Recognition of a collagen XIV-like protein by a minibinder

A phenylalanine lies at the heart of this site, offering a hydrophobic surface between two strands whose backbones are open to hydrogen bonding. The target is a collagen alpha-1(XIV) chain-like protein from neognath birds, possibly a single domain of it, and the binder has 88 residues. All structures and binding effects here come from computer modelling, not measurement.

Target sequence: MPATGRVMGYRVHLHPLLPSGQPVSEDQQQIVVDGDKSTVLVTDLKPNTKYIFTVRAVYADALGESAAVKGKTTPVPPVTNFRVIEEGLFSLKVAWTPPLGKLEGYKIYIPRANRPGMMYEQVLRGDVSSHVLDNLQEDREYNISIYAVYPQGPSQRVAAVGRTCPS

Starting binder: MKFPIPFRIKAGKGYEFLYLIIYQDKNGNPVLLAIALKEGKPILYRAVLYGDKWYEYEEEVDEDEVKSEEDIEKFLEDYLEEVEKENQ

In silico complex, binder last:
Amino acid sequence: MPATGRVMGYRVHLHPLLPSGQPVSEDQQQIVVDGDKSTVLVTDLKPNTKYIFTVRAVYADALGESAAVKGKTTPVPPVTNFRVIEEGLFSLKVAWTPPLGKLEGYKIYIPRANRPGMMYEQVLRGDVSSHVLDNLQEDREYNISIYAVYPQGPSQRVAAVGRTCPS
Amino acid sequence: MKFPIPFRIKAGKGYEFLYLIIYQDKNGNPVLLAIALKEGKPILYRAVLYGDKWYEYEEEVDEDEVKSEEDIEKFLEDYLEEVEKENQ
Repeated sequence: MPATGRVMGYRVHLHPLLPSGQPVSEDQQQIVVDGDKSTVLVTDLKPNTKYIFTVRAVYADALGESAAVKGKTTPVPPVTNFRVIEEGLFSLKVAWTPPLGKLEGYKIYIPRANRPGMMYEQVLRGDVSSHVLDNLQEDREYNISIYAVYPQGPSQRVAAVGRTCPS
Repeated sequence: MKFPIPFRIKAGKGYEFLYLIIYQDKNGNPVLLAIALKEGKPILYRAVLYGDKWYEYEEEVDEDEVKSEEDIEKFLEDYLEEVEKENQ
């Protein structure tokens, strides 16, 4: 059968790229679609990652020439409007606008007041948009950060500064 | 996250994709953003999957703005930032 026969399907390979531009053989995917399809649905791509995509036609007894294109995925959305909304003597209340999409939750990071360089982490459910940070020292400035956690990875951190009240 | 890859563009109509950015818009819809050659001329190509139907958009691009892979990446990133800014 000549290679110009009916297209039986397409073979699509996806390879993530290292920062150097070299393909990573680990994590590559292959998708086969019927020859009458004009699109393929790709799932489980990593965010903020460069890829190379190759496509070749499949004939009854031959493979067509491959075509390749580079591309990338964007980062997952962070929270917005992250800010301190209440300042107590020993507590700070933070609030934010949740990002759209399915997320697993949040992580909040607070510097420990009595141990320089140490961070206190709190894990939050994805259905909240505010949180009270307690057990803080009075009259102290805190640089607080949060990131949204998605199944495919965490967002960029967003920060806000608050100060507990003086006694 | 699901991303479409439009095979028909490569299989017909003289399209050759040069670079892709794959993202989800504000509403979670998969979007393919690309620079392609259409009959030898560079275009911006954007496709959004809404429900079961693709909504496609094409626009001619000045060749001087997309002469290299680095130019193409910059062009697409700038376009994406403008779209994200308008959606806020």

The binder's first strand pairs with target V40 and V42, and its second with target K70, K72 and T74. Binder I5, L20 and I22 converge on the central phenylalanine, target F53. Each variant is made from the parent, the best design so far, and compared with it. Mutations carry forward only when a variant becomes the parent. Residues belong to the binder unless marked as the target's.

1. The mutation is Y to G at position 19, where the second strand lays a ring against target K70 and G71. It is expected to reduce affinity greatly. No reliable bound structure emerges, probably because glycine both removes the packing surface and loosens the strand.

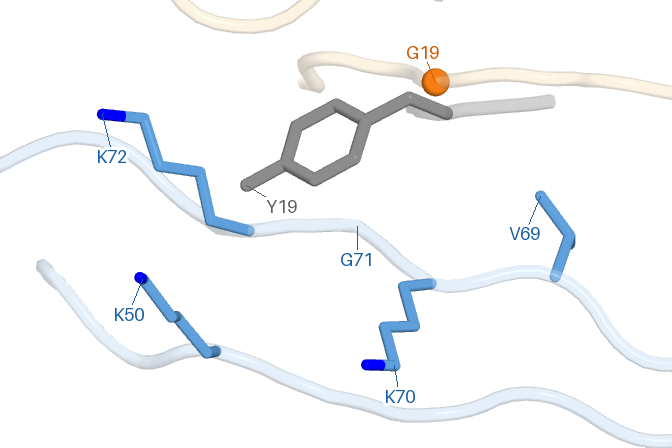
Y to G at position 19, overlaid on the parent's pose near target K70 and G71, with the old side chain gray, the new orange and target residues blue. Here and below, any dashes link polar atoms that lie close in one sampled model; the text follows the consensus of the predictions, so the two can differ.

2. This variant combines L to F at position 20, I to K at 21, E to R at 69 and E to D at 73. L20 touches target F53 and V69, I21 meets target K72, E69 forms a salt bridge with target K70, and E73 grazes target K50. The set is expected to hurt badly. Its placement is uncertain, but added positive charge near these lysines may be unfavorable.

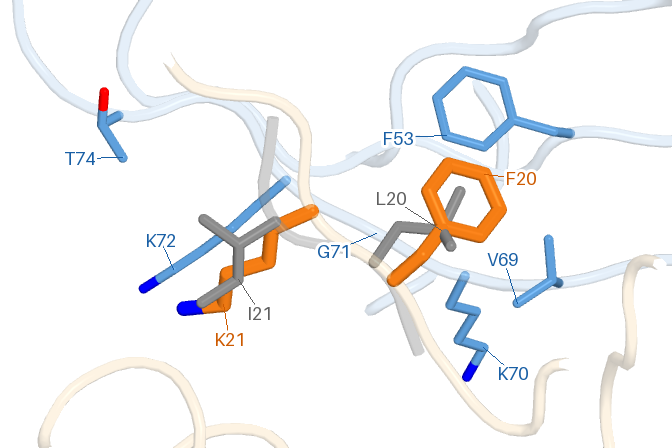
L to F at 20 and I to K at 21, overlaid near target F53, V69 and K72.

3. F to Y at position 3 accompanies E to Y at 73. In the first strand, F3 rests on target L45 and T73, while E73 brushes target K50. Affinity is expected to fall sharply. With no dependable pose, neither tyrosine can be singled out.

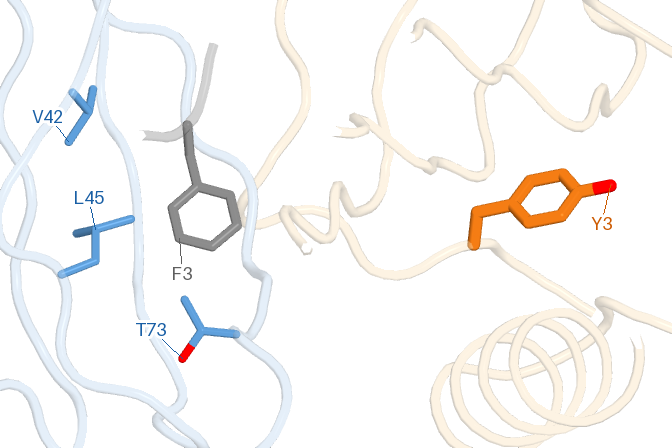
F to Y at 3, overlaid near target V42, L45 and T73.

4. The mutations are R to L at position 8, Y to E at 19, L to T at 20 and E to W at 69. R8 skims target S38, Y19 and E69 engage target K70, and L20 covers target F53 and V69. Together they are expected to hurt severely. The complex is poorly defined, plausibly because the second strand gives up nonpolar surface.

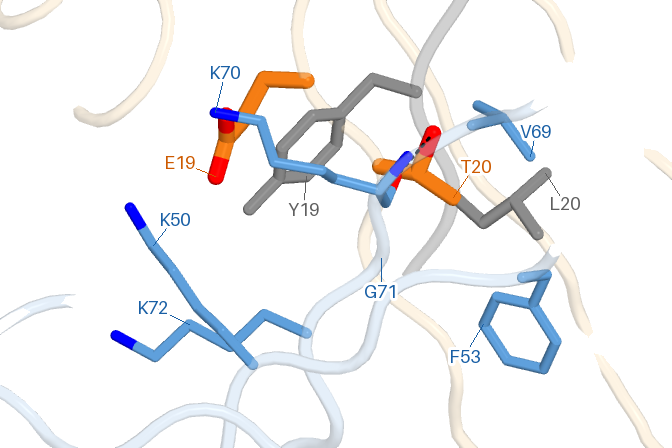
L to T at 20 and Y to E at 19, with target F53, V69 and K70.

5. F to V at position 3 joins F to L at 7, Y to E at 19 and Y to W at 23. The original rings meet, respectively, target L45, the patch around target V12 and V40, target K70 and target T74. The variant is expected to reduce affinity. Its contacts are too uncertain to show why.

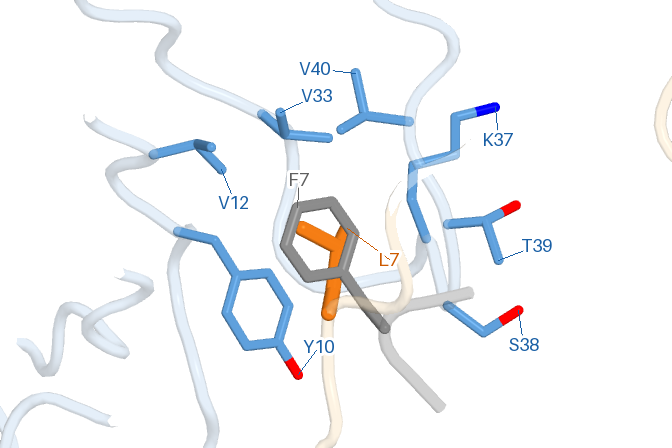
F to L at 7, with target Y10, V12, V33 and V40.

6. Here I to M at position 5 comes with Y to S at 19, E to A at 77 and L to T at 80. I5 contacts target V42 and F53, Y19 lies on target K70, E77 pairs with the charge of target K72, and L80 grazes target T74. A large reduction in affinity is expected. No clear pose results, and losing the ring and salt bridge may both contribute.

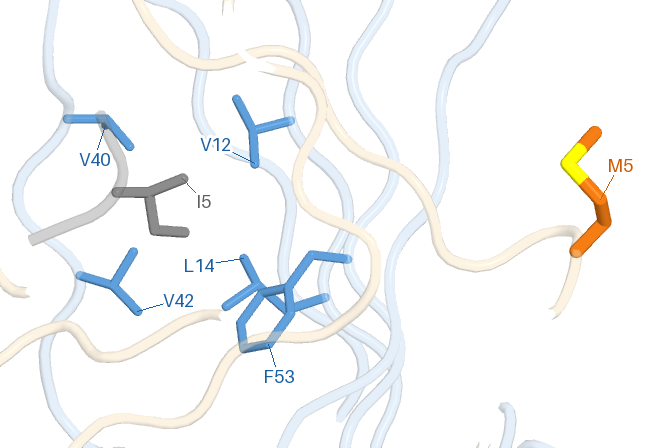
I to M at 5, overlaid near target V40, V42 and F53.

7. The variant carries F to V at position 3, A to L at 11, Q to H at 24 and E to D at 39. Only F3 has steady contacts, with target V42, L45 and T73. The combination is expected to help and becomes the parent. The binder shifts: L11 reaches target Y10 and H24 meets target Q152, while V3 makes only glancing contact and backbone bonds to target S38, V40 and V42 disappear. The new packing may outweigh these losses.

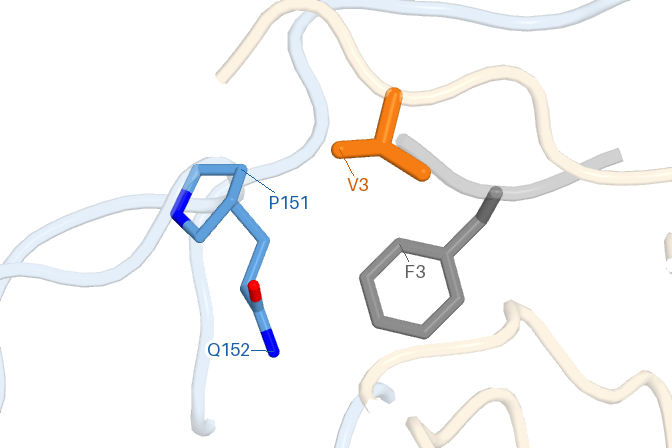
F to V at 3, overlaid near target P151 and Q152.

8. K to A at position 2 is combined with I to K at 9, L to G at 18 and H to R at 24. The first three lightly touch target T43, V55 and V69, respectively, and H24 rests on target Q152. This is expected to hurt greatly. No trustworthy contacts are available to explain it, though glycine could destabilize the second strand.

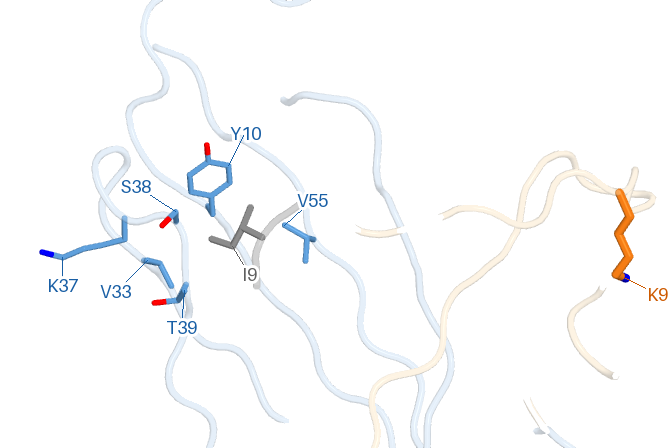
I to K at 9, overlaid near target T39 and V55.

9. The mutations are F to I at position 7, I to E at 9, L to I at 20 and I to V at 22. F7 covers target V12, V40 and V55, I9 brushes target T39 and V55, and L20 and I22 share target F53. Reduced affinity is expected. In a shifted pose, backbone bonds to target S38, V40 and V42 return, but neither I20 nor V22 packs against target F53, a plausible source of the loss.

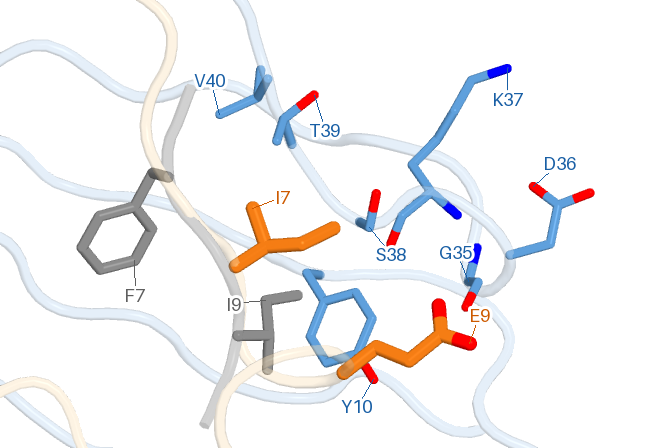
F to I at 7 and I to E at 9, overlaid near target Y10, S38 and V40.

10. Y to E at position 19 alone replaces the ring lying on target K70 and G71. The mutation is expected to hurt. E19 only skims target V69 and K70, although L20 gains target G71. A complementary charge apparently cannot replace aromatic packing along the lysine.

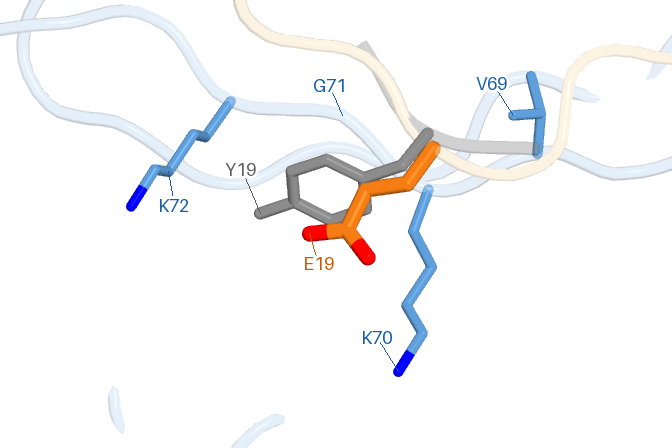
Y to E at 19, with target V69, K70 and G71.

11. This variant brings M to H at position 1, P to W at 4, L to F at 11 and I to W at 21. M1 touches target L45, L11 target Y10 and I21 target K72, while P4 has no steady partner. These are expected to reduce affinity steeply. The binder cannot be placed reliably, perhaps because the added rings crowd it.

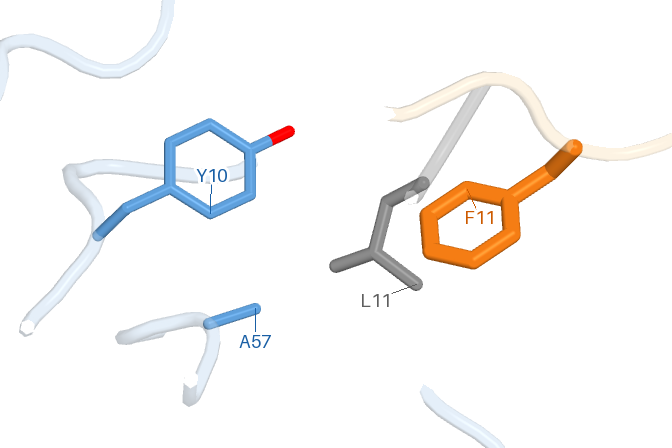
L to F at 11, overlaid near target Y10 and A57.

12. K to L at position 10 alters a first-helix residue with no lasting target contact. Affinity is expected to stay about the same, and the parent is kept. L10 grazes target V55 and A67. As the pose shifts, M1 and V3 gain backbone bonds while I21 and I22 lose some packing, changes that may cancel.

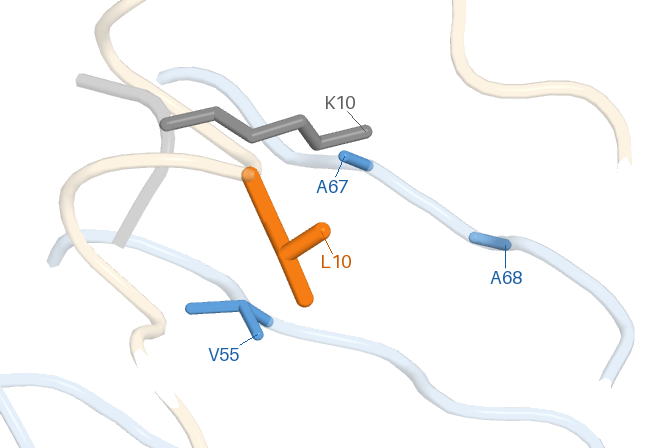
K to L at 10, with target V55, A67 and A68.

13. F to L at position 7 is paired with R to A at 8. F7 sits on target V12, V40 and V55, and R8 brushes target S38 and T39. The pair is expected to enhance affinity, giving a new parent. L7 scarcely reaches target V40, A8 has no steady partner, and W54 gains target T39. These sparse contacts do not explain the gain.

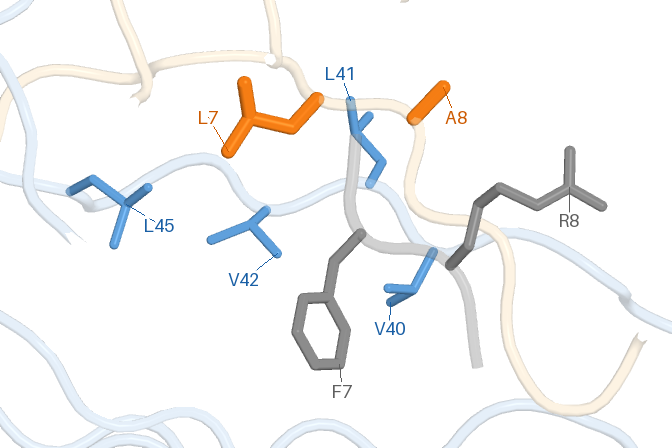
F to L at 7 and R to A at 8, overlaid near target V40, L41 and V42.

14. P to V at position 4 joins I to L at 5, I to L at 21 and E to A at 86. I5 grazes target V42 and I21 touches target K72, while the others lack stable contacts. Expected to help, this variant becomes the parent. V4 meets target T39, L5 bonds to the backbone of target V40 and packs against target F53, and L21 spans target K72 and T74. Removing proline may let the first strand pair more regularly, though no mutation is isolated.

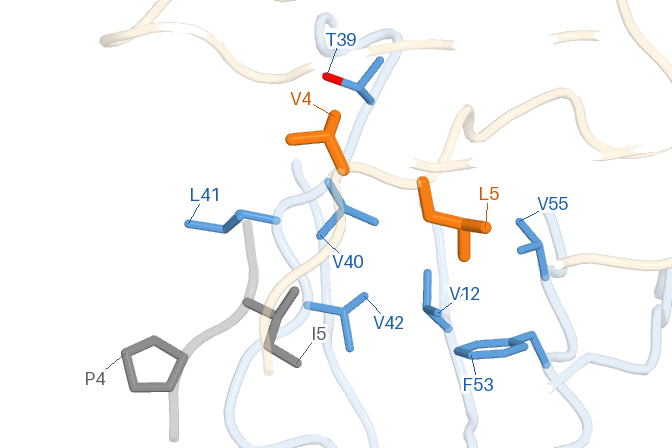
I to L at 5 and P to V at 4, overlaid near target T39, V40 and F53.

15. K to N at position 2 accompanies L to Q at 7. K2 lies on target L41 and T43, and L7 now fits against target Y10, V33 and K37 through V40. The pair is expected to hurt severely. N2 only brushes target D44, Q7 loses steady contact, and M1 loses its backbone bond to target Q152. Polar amides probably suit these largely nonpolar contacts poorly.

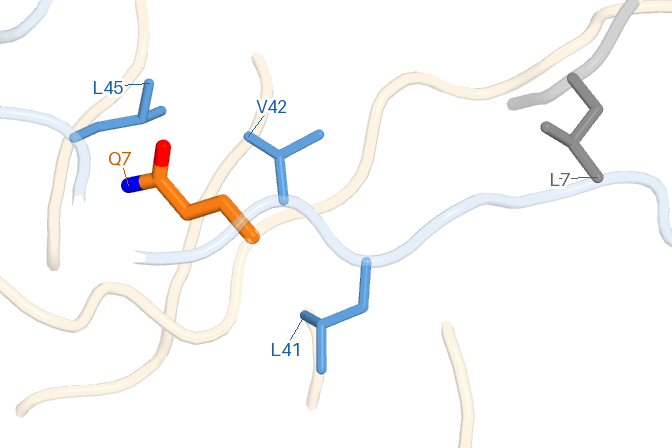
L to Q at 7, overlaid near target L41, V42 and L45.

16. E to S at position 58 changes a fifth-strand residue without a steady target partner. No appreciable effect is expected, so the parent stands. Serine also finds no partner, suggesting a position outside the interface.

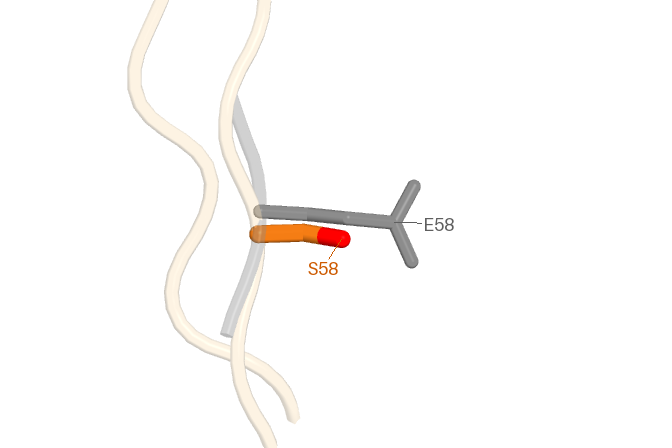
E to S at 58, with no target residue close enough to draw.

17. K to M at position 10 replaces a lysine that now rests on target A67. It is expected to enhance affinity and is carried forward. M10 settles on target V55, while V4, L5 and L7 gain target L41, V42 and V12, respectively, and a few other contacts lapse. Flexible methionine may fit here better than branched leucine, though leucine was tried in a different parent.

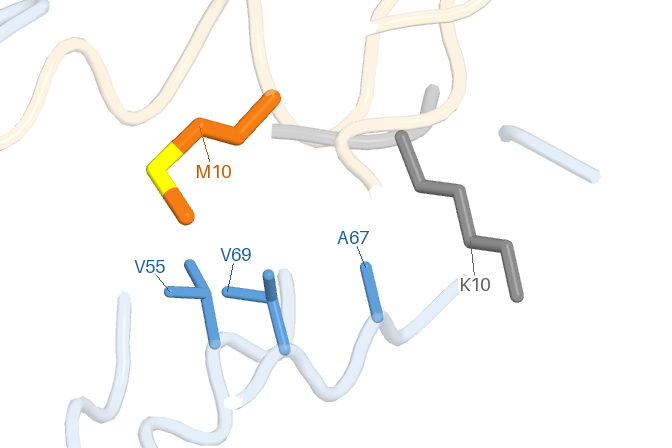
K to M at 10, with target V55, A67 and V69.

Variant 17 is the best overall, combining its mutation with those of variants 7, 13 and 14. Its interface is confidently modelled, and it is predicted to bind far better than the start.

Final binder: MKVVLPLAIMLGKGYEFLYLLIYHDKNGNPVLLAIALKDGKPILYRAVLYGDKWYEYEEEVDEDEVKSEEDIEKFLEDYLEEVEKANQ

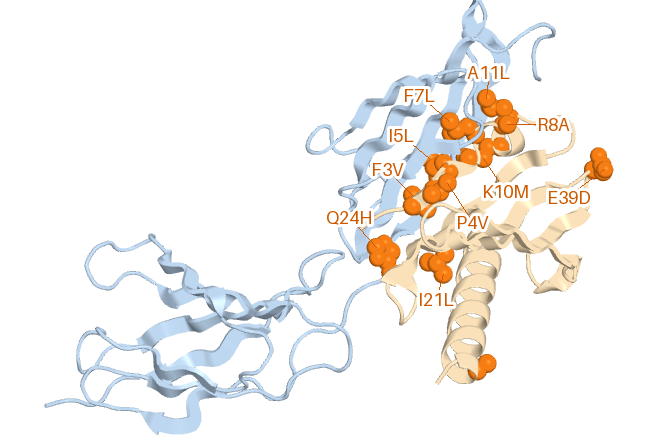
The final complex, with the target pale blue, the binder pale orange and side chains that differ from the start as orange spheres.

The predictions favor a binder that pairs with both target strands, through the backbone at positions 3 and 5 on one side and 20 and 22 on the other. Aliphatic L5, L20 and I22 cover target F53 between them. The first helix is best served by nonpolar L7, M10 and L11 over the patch around target Y10 and V55. Position 19 favors tyrosine against target K70 and G71, while the best design also keeps acidic E77 beside target K72 and H24 on target Q152.

The clearest thing to avoid is replacing Y19 with glycine or glutamate. Combined mutations also argue, less directly, against a polar residue at 7, weaker packing on target F53, positive charge near the target's lysines and several bulky rings added at once.